The starting design is an antibody Fv set against the helices and loops of an acyl carrier protein from Propionibacteriaceae. All structures and changes in binding here are predicted, not measured.

Target: MASTEEIRVDLAEIVNDVAGVAAEDVQLDKSFVDDLGVDSLSMVEIIYACEDKFGVSIPDEDSKNLKTVGDAVAYIERAQA

Starting design: VH: QVQLVQSGAEVKKPGSSVKVSCKASGGTISDYLISWVRQAPGQGLEWMGWIIAKHGLANYAQKFQGRVIITADESSNTAYMELNSLKSEDTAVYYCAKSGPYGFLFGGGSKGEFEEIWGQGTMVTVSS VL: DIVLTQTPLSLPVSLGDQASISCRSSQSLLSSNGNTYLHWYLQKPGQSPKLLIYKVSNRASGVPDRFSGSGSGTDFTLKISRVEAEDLGVYFCSQVNSDHQFTFGAGTKLELK

Modelled complex:
């Protein structure tokens, strides 16, 4: 069972690979759009990379609610449980 | 090397439908974004939609919303574009194009590689 | 939809000339992460389009360095430093926006005088 920090670290790598954001900036309290500057095209790729990496489903209706890194990590934690 | 091979030319009557296939070889279609673009004779390029084959998520140009259905079949390594309620102005060459791999679907990302490969095109003629 | 306006629509040249093609967008193409998803294609007679330049200025694999792209915001330019016969055809700019919608310019035909 992956910890919050383990999921965050893996998510940070995905965000860096897709959007070029420094992995160290990808912290739980940061907004993907407002703080990290992730654009909508990169968000699509990040969401699908998360599904593959973490073995979870993130339907469009749920992905719209993932505003912060913490939102995404919490979602992944719940979906893996 | 990845290639996209499309189905052969078709002649259709107004009001009918056409389904064009786009088979990938040298790669797995689930790794790619597949776009469909058409070109009427003597005209420019017009984007119709795309699909991310692995997840079946499709996005359509507003002009074609409700008339176009884009699908992918991983088992046959083939994407499809179906255009319904054909009109004479739908006479065009229809192209599929792939981009990717995953993480570089639109030319984004921090890694420096982006490739886009086009199929040979499929002429669809709509006439009475 | 974002409209891309190319000028000129027809560009007659002699071999060896410098050529310049403009693409102007109805809205800024700068995304929040600093990317600009503006691409250039060449369609040679009887062929499928082929990617030439991606994200404004990056040459696709195998594209000669006589091709260069530049620009920002709403104004973009494709330049060919010395036109060769294999460069003749129709050039298209394209964009993908935050709604994941693609549009193309109308094309610029590069042709011999």
């Amino acid at each position: 069972m992956a910890s919050t920090e383990e999921i965050r670290v893996d998510l940070a790598e995905i965000v860096n690979d897709v959007a070029g954001v420094a992995a160290e900036d990808v912290q739980l309290d940061k907004s993907f759009v407002d703080d990290l500057g992730v654009d909508s095209l990169s968000m699509v790729e990040i969401i699908y990379a998360c599904e593959d990496k973490f073995g979870v489903s993130i339907p469009d209706e749920d992905s719209k609610n993932l505003k912060t890194v913490g939102d995404a990590v919490a979602y992944i934690e719940r979906a893996q449980a | 090397q990845v290639q996209l091979v499309q189905s052969g030319a078709e002649v259709k009557k107004p009001g009918s439908s056409v389904k064009v296939s786009c088979k990938a070889s040298g790669g797995t279609i689930s790794d790619y974004l597949i776009s469909w673009v058409r070109q009427a004779p003597g005209q420019g390029l017009e984007w119709m939609g795309w699909i991310i084959a692995k997840h079946g998520l499709a996005n359509y140009a507003q002009k074609f919303q409700g008339r176009v259905i884009i699908t992918a079949d991983e088992s046959s390594n083939t994407a499809y574009m179906e255009l319904n309620s054909l009109k004479s102005e739908d006479t065009a060459v229809y192209y599929c194009a792939k981009s990717g791999p995953y993480g570089f679907l639109f030319g984004g990302g921090s890694k420096g590689e982006f490739e886009e490969i086009w199929g040979q095109g499929t002429m669809v003629t709509v006439s009475s | 939809d974002i409209v891309l306006t190319q000028t000129p629509l027809s560009l007659p040249v002699s071999l060896g000339d410098q050529a310049s093609i403009s693409c102007r967008s109805s809205q800024s193409l700068l995304s929040s992460n600093g990317n600009t998803y503006l691409h250039w294609y060449l369609q040679k007679p009887g062929q499928s389009p082929k990617l030439l330049i991606y994200k404004v200025s990056n040459r696709a694999s195998g594209v000669p360095d006589r091709f260069s792209g530049s620009g920002s915001g709403t104004d973009f330019t494709l330049k060919i430093s010395r036109v060769e016969a294999e460069d003749l055809g129709v050039y298209f700019c394209s964009q993908v926006n935050s709604d994941h919608q693609f549009t193309f310019g109308a094309g610029t035909k590069l042709e011999l005088k």

H: and L: mark the binder's heavy and light chains, each numbered sequentially; unprefixed residues are the target's. The heavy loops lie against Glu45, Tyr48 and Glu51 and reach Asp17. CDR-L1 hydrogen-bonds around Asp39, while CDR-L3 meets Leu41 and Val44. Each variant is built on, and compared with, the best design so far, called the reference.

Q: H:Ser110 hydrogen-bonds to the backbone of Asn16 and Asp17, and L:Asn33 to Gly37, Asp39 and Ser42. What happens with tyrosine in place of H:Ser110 and histidine in place of L:Asn33?

A: The variant ranks worse and has no reliable pose. Either ring may be too bulky for a site suited to small polar groups.

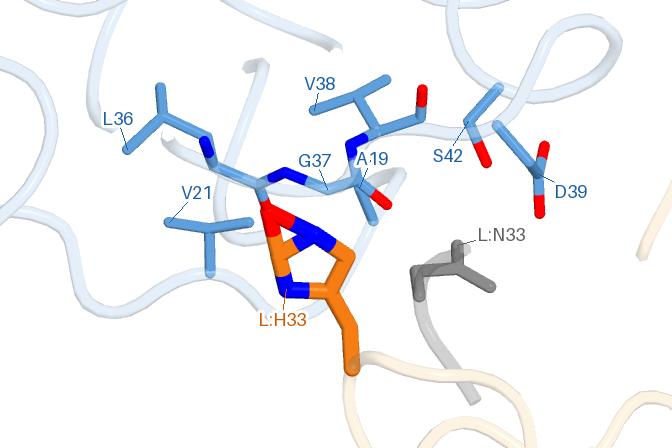
Histidine in place of L:Asn33 near Gly37, Asp39 and Ser42, with the old side chain gray, the new orange and the target blue. In every panel, a dashed line is a polar contact in that particular model; the description keeps to bonds found in a majority of the models.

Q: L:His100 rests against Leu41 and Val44. How does phenylalanine fare in its place?

A: Predicted affinity increases, making this the reference. The ring keeps both neighbours and adds Ser40, probably suiting this greasy patch better than polar histidine. Elsewhere, L:Asn33 gains a hydrogen bond to Ala19's backbone and H:Tyr102 loses one to Tyr48's.

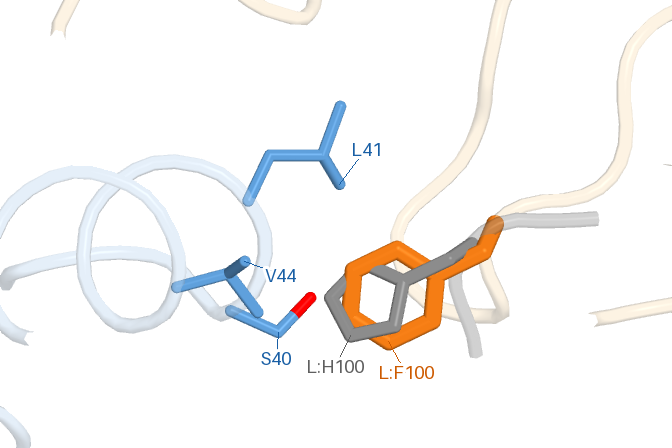
Phenylalanine in place of L:His100, beside Ser40, Leu41 and Val44.

Q: L:Ser31 touches and hydrogen-bonds to Asp39. What does arginine do in its place?

A: Computed binding goes down sharply, and the pose becomes uncertain. Although its charge complements Asp39, arginine is probably too long for this close approach.

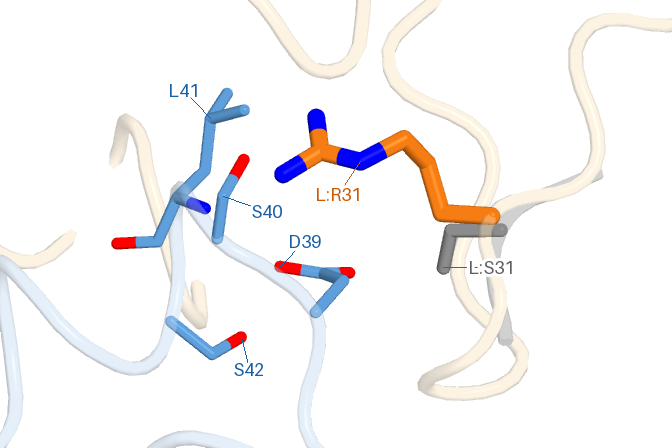
Arginine in place of L:Ser31, overlaid on the earlier pose near Asp39.

Q: H:Phe106 lies on Leu41 and Glu45, its backbone bonding to the latter. L:Asn35 grazes Val18, Asp39 and Ser42. What follows from glycine in place of H:Phe106 and aspartate in place of L:Asn35?

A: Predicted binding is much weaker, with no dependable pose. Losing the ring could uncover Leu41, and aspartate could repel Asp39; either might be responsible.

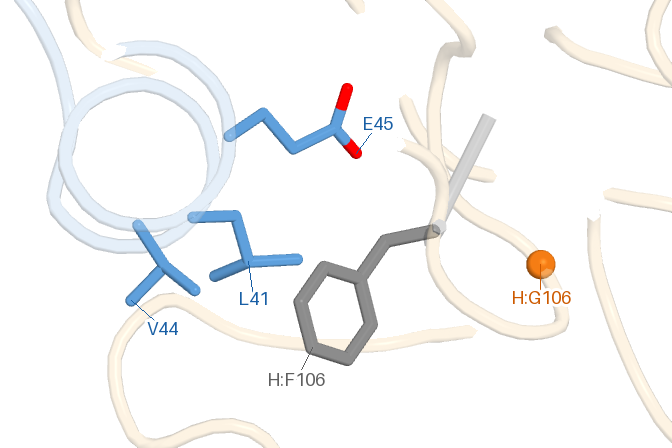
Glycine in place of H:Phe106, overlaid on the earlier pose near Leu41, Val44 and Glu45.

Q: H:Ser110 bonds to the backbone of Asn16 and Asp17, and L:Ser31 to Asp39. How about tyrosine in place of H:Ser110 with asparagine in place of L:Ser31?

A: This ranks far worse and cannot be placed with confidence. Both edits enlarge a hydrogen-bonding serine, so crowding is plausible at either site.

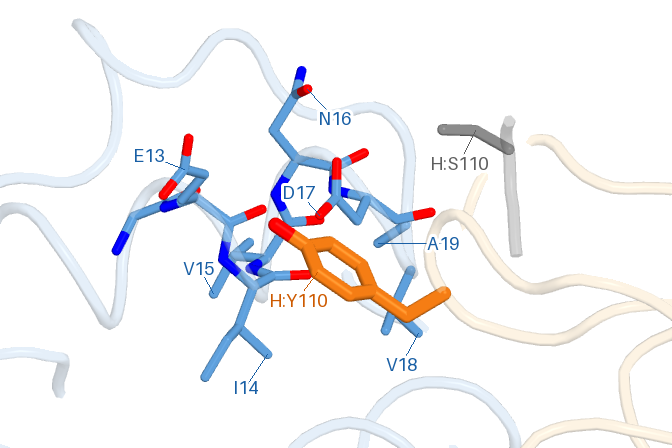
Tyrosine in place of H:Ser110, overlaid on the earlier pose near Asn16 and Asp17.

Q: H:Phe104 bonds to Glu45 through its backbone. H:Lys111 hydrogen-bonds to Asn16 and forms a salt bridge with Asp17. What comes of asparagine in place of each?

A: Computed binding is about level, so the reference stays. H:Asn104 keeps the backbone bond, while H:Asn111 only brushes Asp17. Neither old side chain seems essential, though opposing effects could cancel.

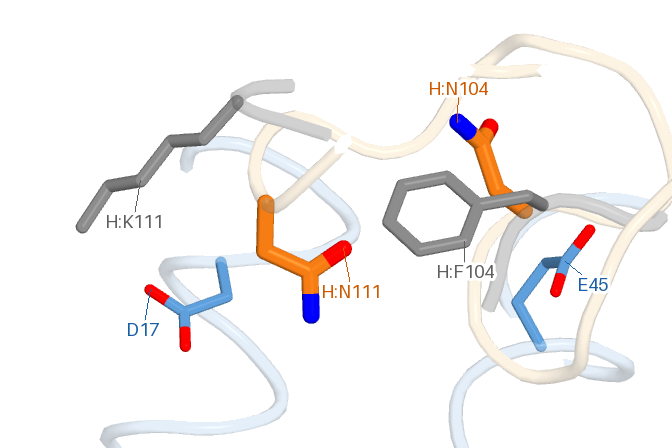
Asparagine in place of H:Phe104 and H:Lys111 near Glu45 and Asp17, with the old binder overlaid on the new pose.

Q: H:Tyr102 leans on Tyr48, and H:Ser110 bonds to the backbone of Asn16 and Asp17. What about glycine in place of H:Tyr102 and tyrosine in place of H:Ser110?

A: The pair is predicted to impair binding and leaves the pose unresolved. Glycine may loosen the loop, but H:Tyr110 recurs in variants that rank worse, making it a suspect, though it never appears alone.

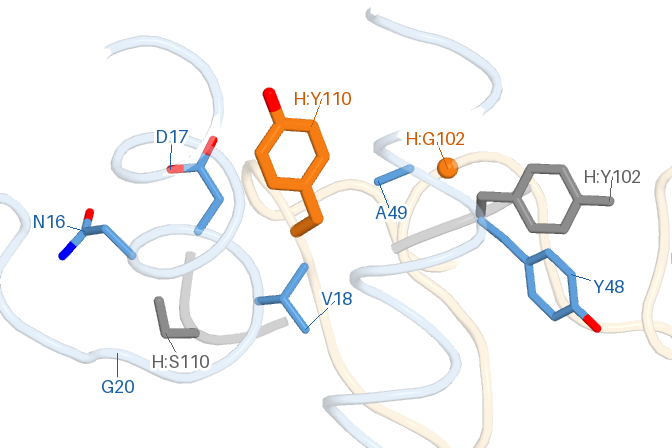
Glycine in place of H:Tyr102 and tyrosine in place of H:Ser110, overlaid on the earlier pose near Tyr48 and Asp17.

Q: H:Leu57 makes glancing contact with Tyr48 and Asp60, while H:Tyr102 sits against Tyr48. What results from lysine in place of H:Leu57 and alanine in place of H:Tyr102?

A: Computed binding goes up, and both edits join the reference. H:Lys57 forms a salt bridge with Asp60, and H:Ala102 fits against Tyr48 and Ala49. Charge pairing, a snugger fit or both could explain the gain.

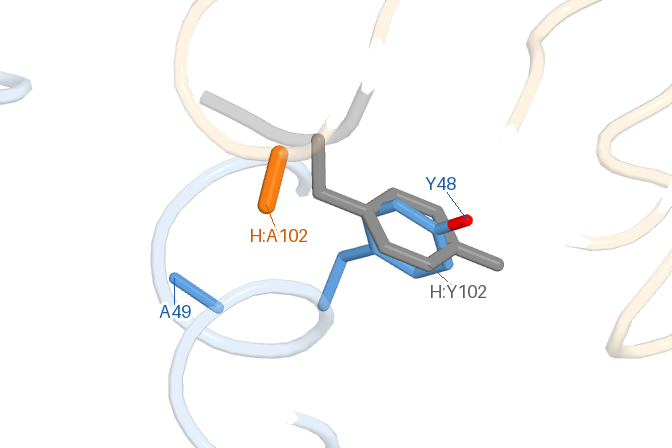
Alanine in place of H:Tyr102, beside Tyr48 and Ala49.

Q: L:Ser31 hydrogen-bonds to Asp39, and L:Ser32 to Gly37's backbone. What happens with arginine in place of L:Ser31 and aspartate in place of L:Ser32?

A: Predicted affinity decreases steeply, and no trustworthy pose emerges. The arginine did much the same alone, so it could account for this.

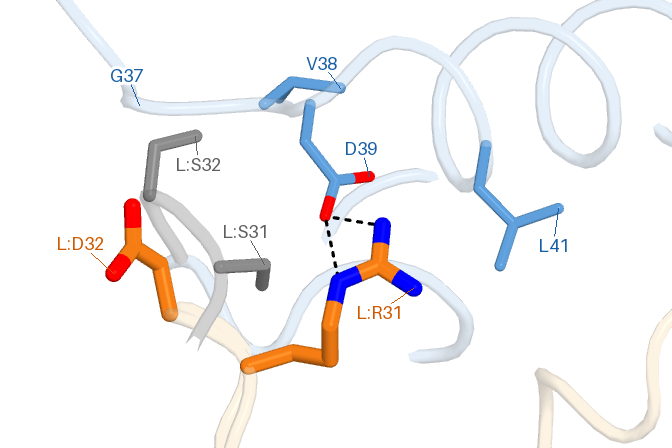
Arginine in place of L:Ser31 and aspartate in place of L:Ser32, near Gly37 and Asp39.

Q: L:Asn33 touches Asp39 and hydrogen-bonds to Ser42 and the backbone of Ala19 and Gly37. How does glutamine do in its place?

A: It ranks worse. Glutamine keeps Ser42 and bonds to Asp39's backbone, but the Ala19 and Gly37 bonds disappear, as does L:Ser32's bond to Gly37. Despite new contacts elsewhere, the extra methylene seems to fit this site less well.

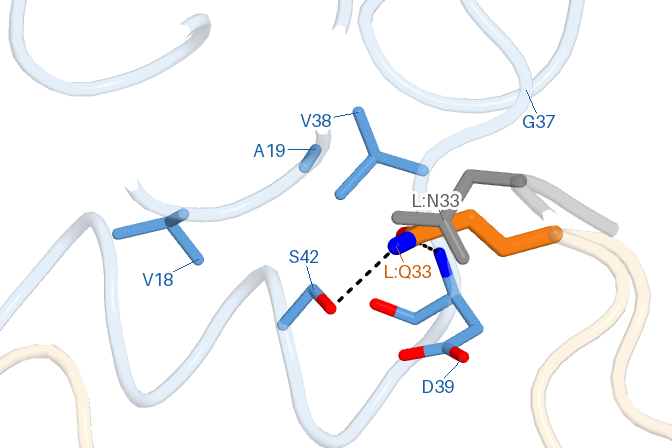
Glutamine in place of L:Asn33, among Ala19, Gly37, Asp39 and Ser42.

Q: H:Phe104 and H:Leu105 both make backbone bonds to Glu45, and the leucine also lies against Glu45 and Tyr48. What follows from serine in place of H:Phe104 and phenylalanine in place of H:Leu105?

A: Predicted binding is stronger, and the reference takes both edits. The backbone bonds persist, and H:Phe105 covers the same residues, perhaps more fully, though its share is not isolated. H:Lys54 gains a salt bridge with Glu51, while H:Ser30 and H:Asp31 lose backbone bonds to Tyr48.

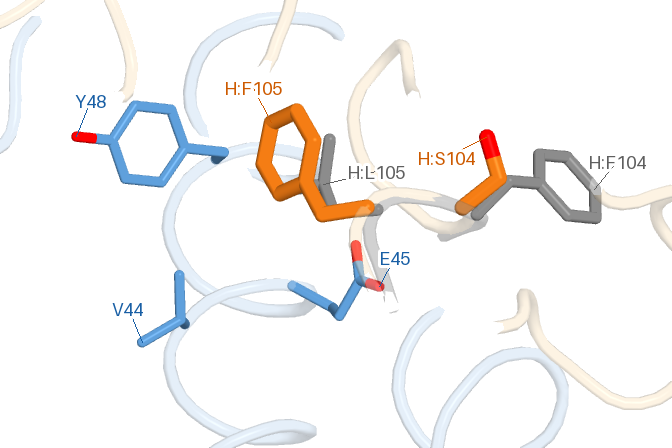
Serine in place of H:Phe104 and phenylalanine in place of H:Leu105, near Val44, Glu45 and Tyr48.

Q: H:Ala102 nestles against Tyr48 and Ala49, and L:Ser32 bonds to Gly37's backbone. What about lysine in place of H:Ala102 and aspartate in place of L:Ser32?

A: Computed binding goes down. The lysine finds no lasting partner, and the aspartate only skims Gly37. CDR-H2 contacts rearrange, losing the Glu51 salt bridge. Both edits trade a close contact for an unpaired charge, a likely cost.

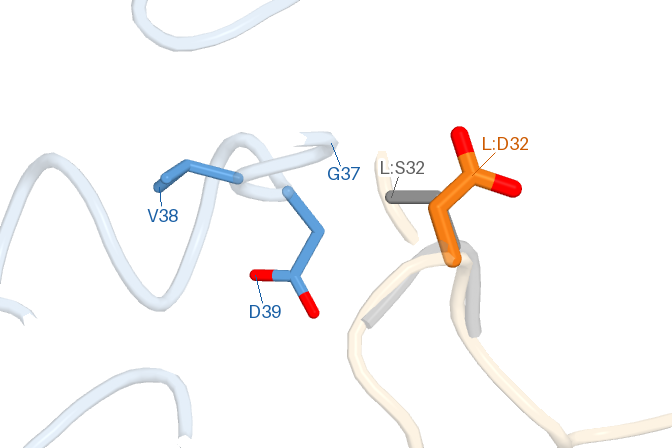
Aspartate in place of L:Ser32, near Gly37, Val38 and Asp39.

Q: H:Thr28 has no steady target contact, and H:Gly103 makes a backbone bond to Glu45. What comes of serine in place of H:Thr28 and asparagine in place of H:Gly103?

A: Together they are predicted to improve binding and are carried forward. H:Ser28 stays clear of the target, while H:Asn103 hydrogen-bonds to Asp17 instead of Glu45. H:Ser110 adds a bond to Asp17 and H:Phe105 reaches Val44, although H:Asp31 nears the like-charged Asp52. Asparagine is the likelier contributor, but is not tested alone.

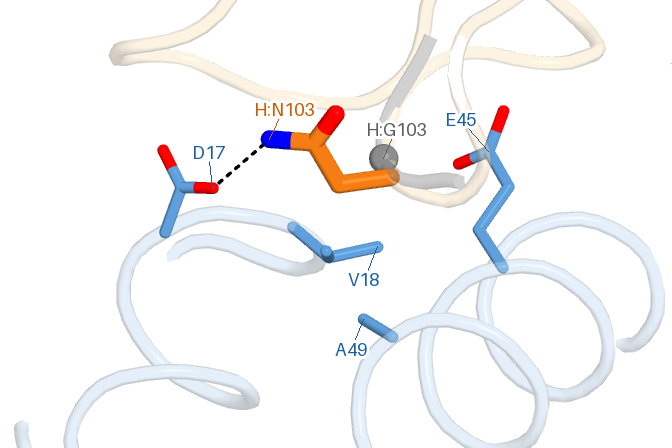
Asparagine in place of H:Gly103, near Asp17 and Glu45.

Q: H:Phe105 covers Val44, Glu45 and Tyr48, and L:Asn33 bonds to Ala19, Gly37 and Ser42. What happens with leucine in place of H:Phe105 and glutamine in place of L:Asn33?

A: The variant ranks far worse. Leucine misses Val44, glutamine drops the Gly37 bond while gaining one to Asp39's backbone, and H:Ser110 loses bonds to Asp17. Glutamine ranked worse alone, and the smaller hydrophobic side chain may add to that cost.

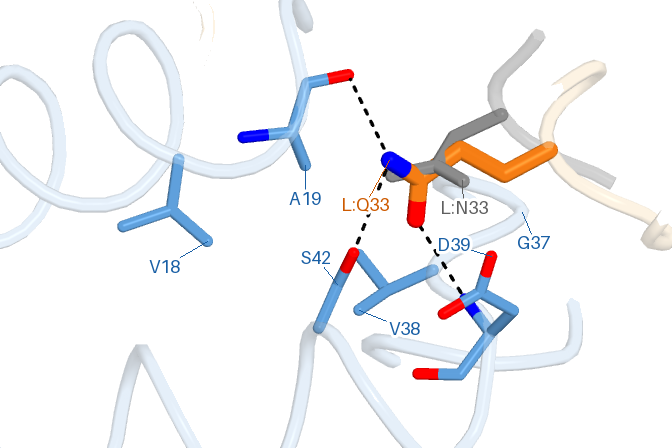
Glutamine in place of L:Asn33, near Ala19, Val38, Asp39 and Ser42.

Q: L:Asn33 bonds to Ala19, Gly37 and Ser42, whereas L:Phe102 has no regular target contact. What results from glutamine in place of L:Asn33 and leucine in place of L:Phe102?

A: Predicted affinity decreases greatly. Glutamine keeps those bonds here, and leucine stays off the target, so their contacts do not explain the drop. H:Ile52 and H:His55 stop resting on Tyr48, hinting at a wider shift.

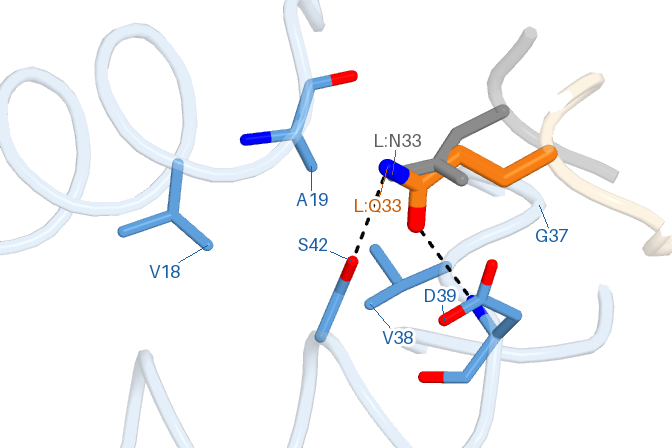
Glutamine in place of L:Asn33, beside Ala19, Gly37, Asp39 and Ser42.

The best design overall is the reference containing H:Ser28, H:Lys57, H:Ala102, H:Asn103, H:Ser104, H:Phe105 and L:Phe100. It ranks far better than the start, and its predicted interface is confident.

Final design: VH: QVQLVQSGAEVKKPGSSVKVSCKASGGSISDYLISWVRQAPGQGLEWMGWIIAKHGKANYAQKFQGRVIITADESSNTAYMELNSLKSEDTAVYYCAKSGPANSFFGGGSKGEFEEIWGQGTMVTVSS VL: DIVLTQTPLSLPVSLGDQASISCRSSQSLLSSNGNTYLHWYLQKPGQSPKLLIYKVSNRASGVPDRFSGSGSGTDFTLKISRVEAEDLGVYFCSQVNSDFQFTFGAGTKLELK

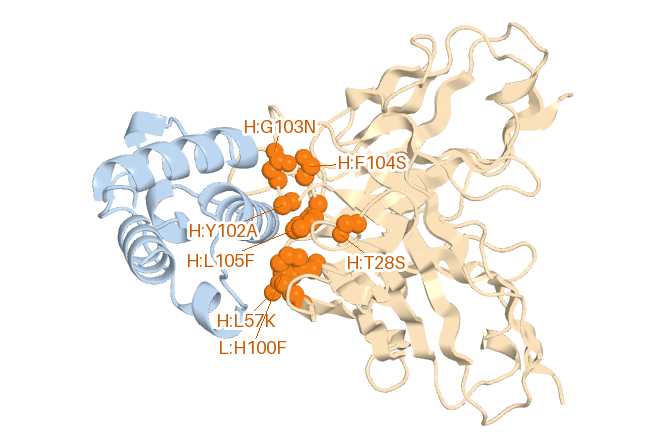
The whole final complex, with the target pale blue, the binder pale orange and side chains that differ from the start as orange spheres.

The predictions favor aromatic cover over the target's Leu41, Val44 and Tyr48, supplied by L:Phe100, H:Phe105 and H:Phe106, with a small alanine at H:102 and CDR-H3 backbone bonds to Glu45. They favor short polar side chains around Gly37, Asp39 and Ser42 (L:Ser31, L:Ser32, L:Asn33) and at Asp17 (H:Asn103, H:Ser110). Lysines at H:54 and H:57 suit Glu51 and Asp60.

Positive charge does not suit every acidic site, however: arginine at L:31 and glutamine at L:33 each weaken predicted binding alone. On the less certain evidence of paired edits, also avoid tyrosine at H:110, glycine at H:106, lysine at H:102 and aspartate in CDR-L1 near Asp39.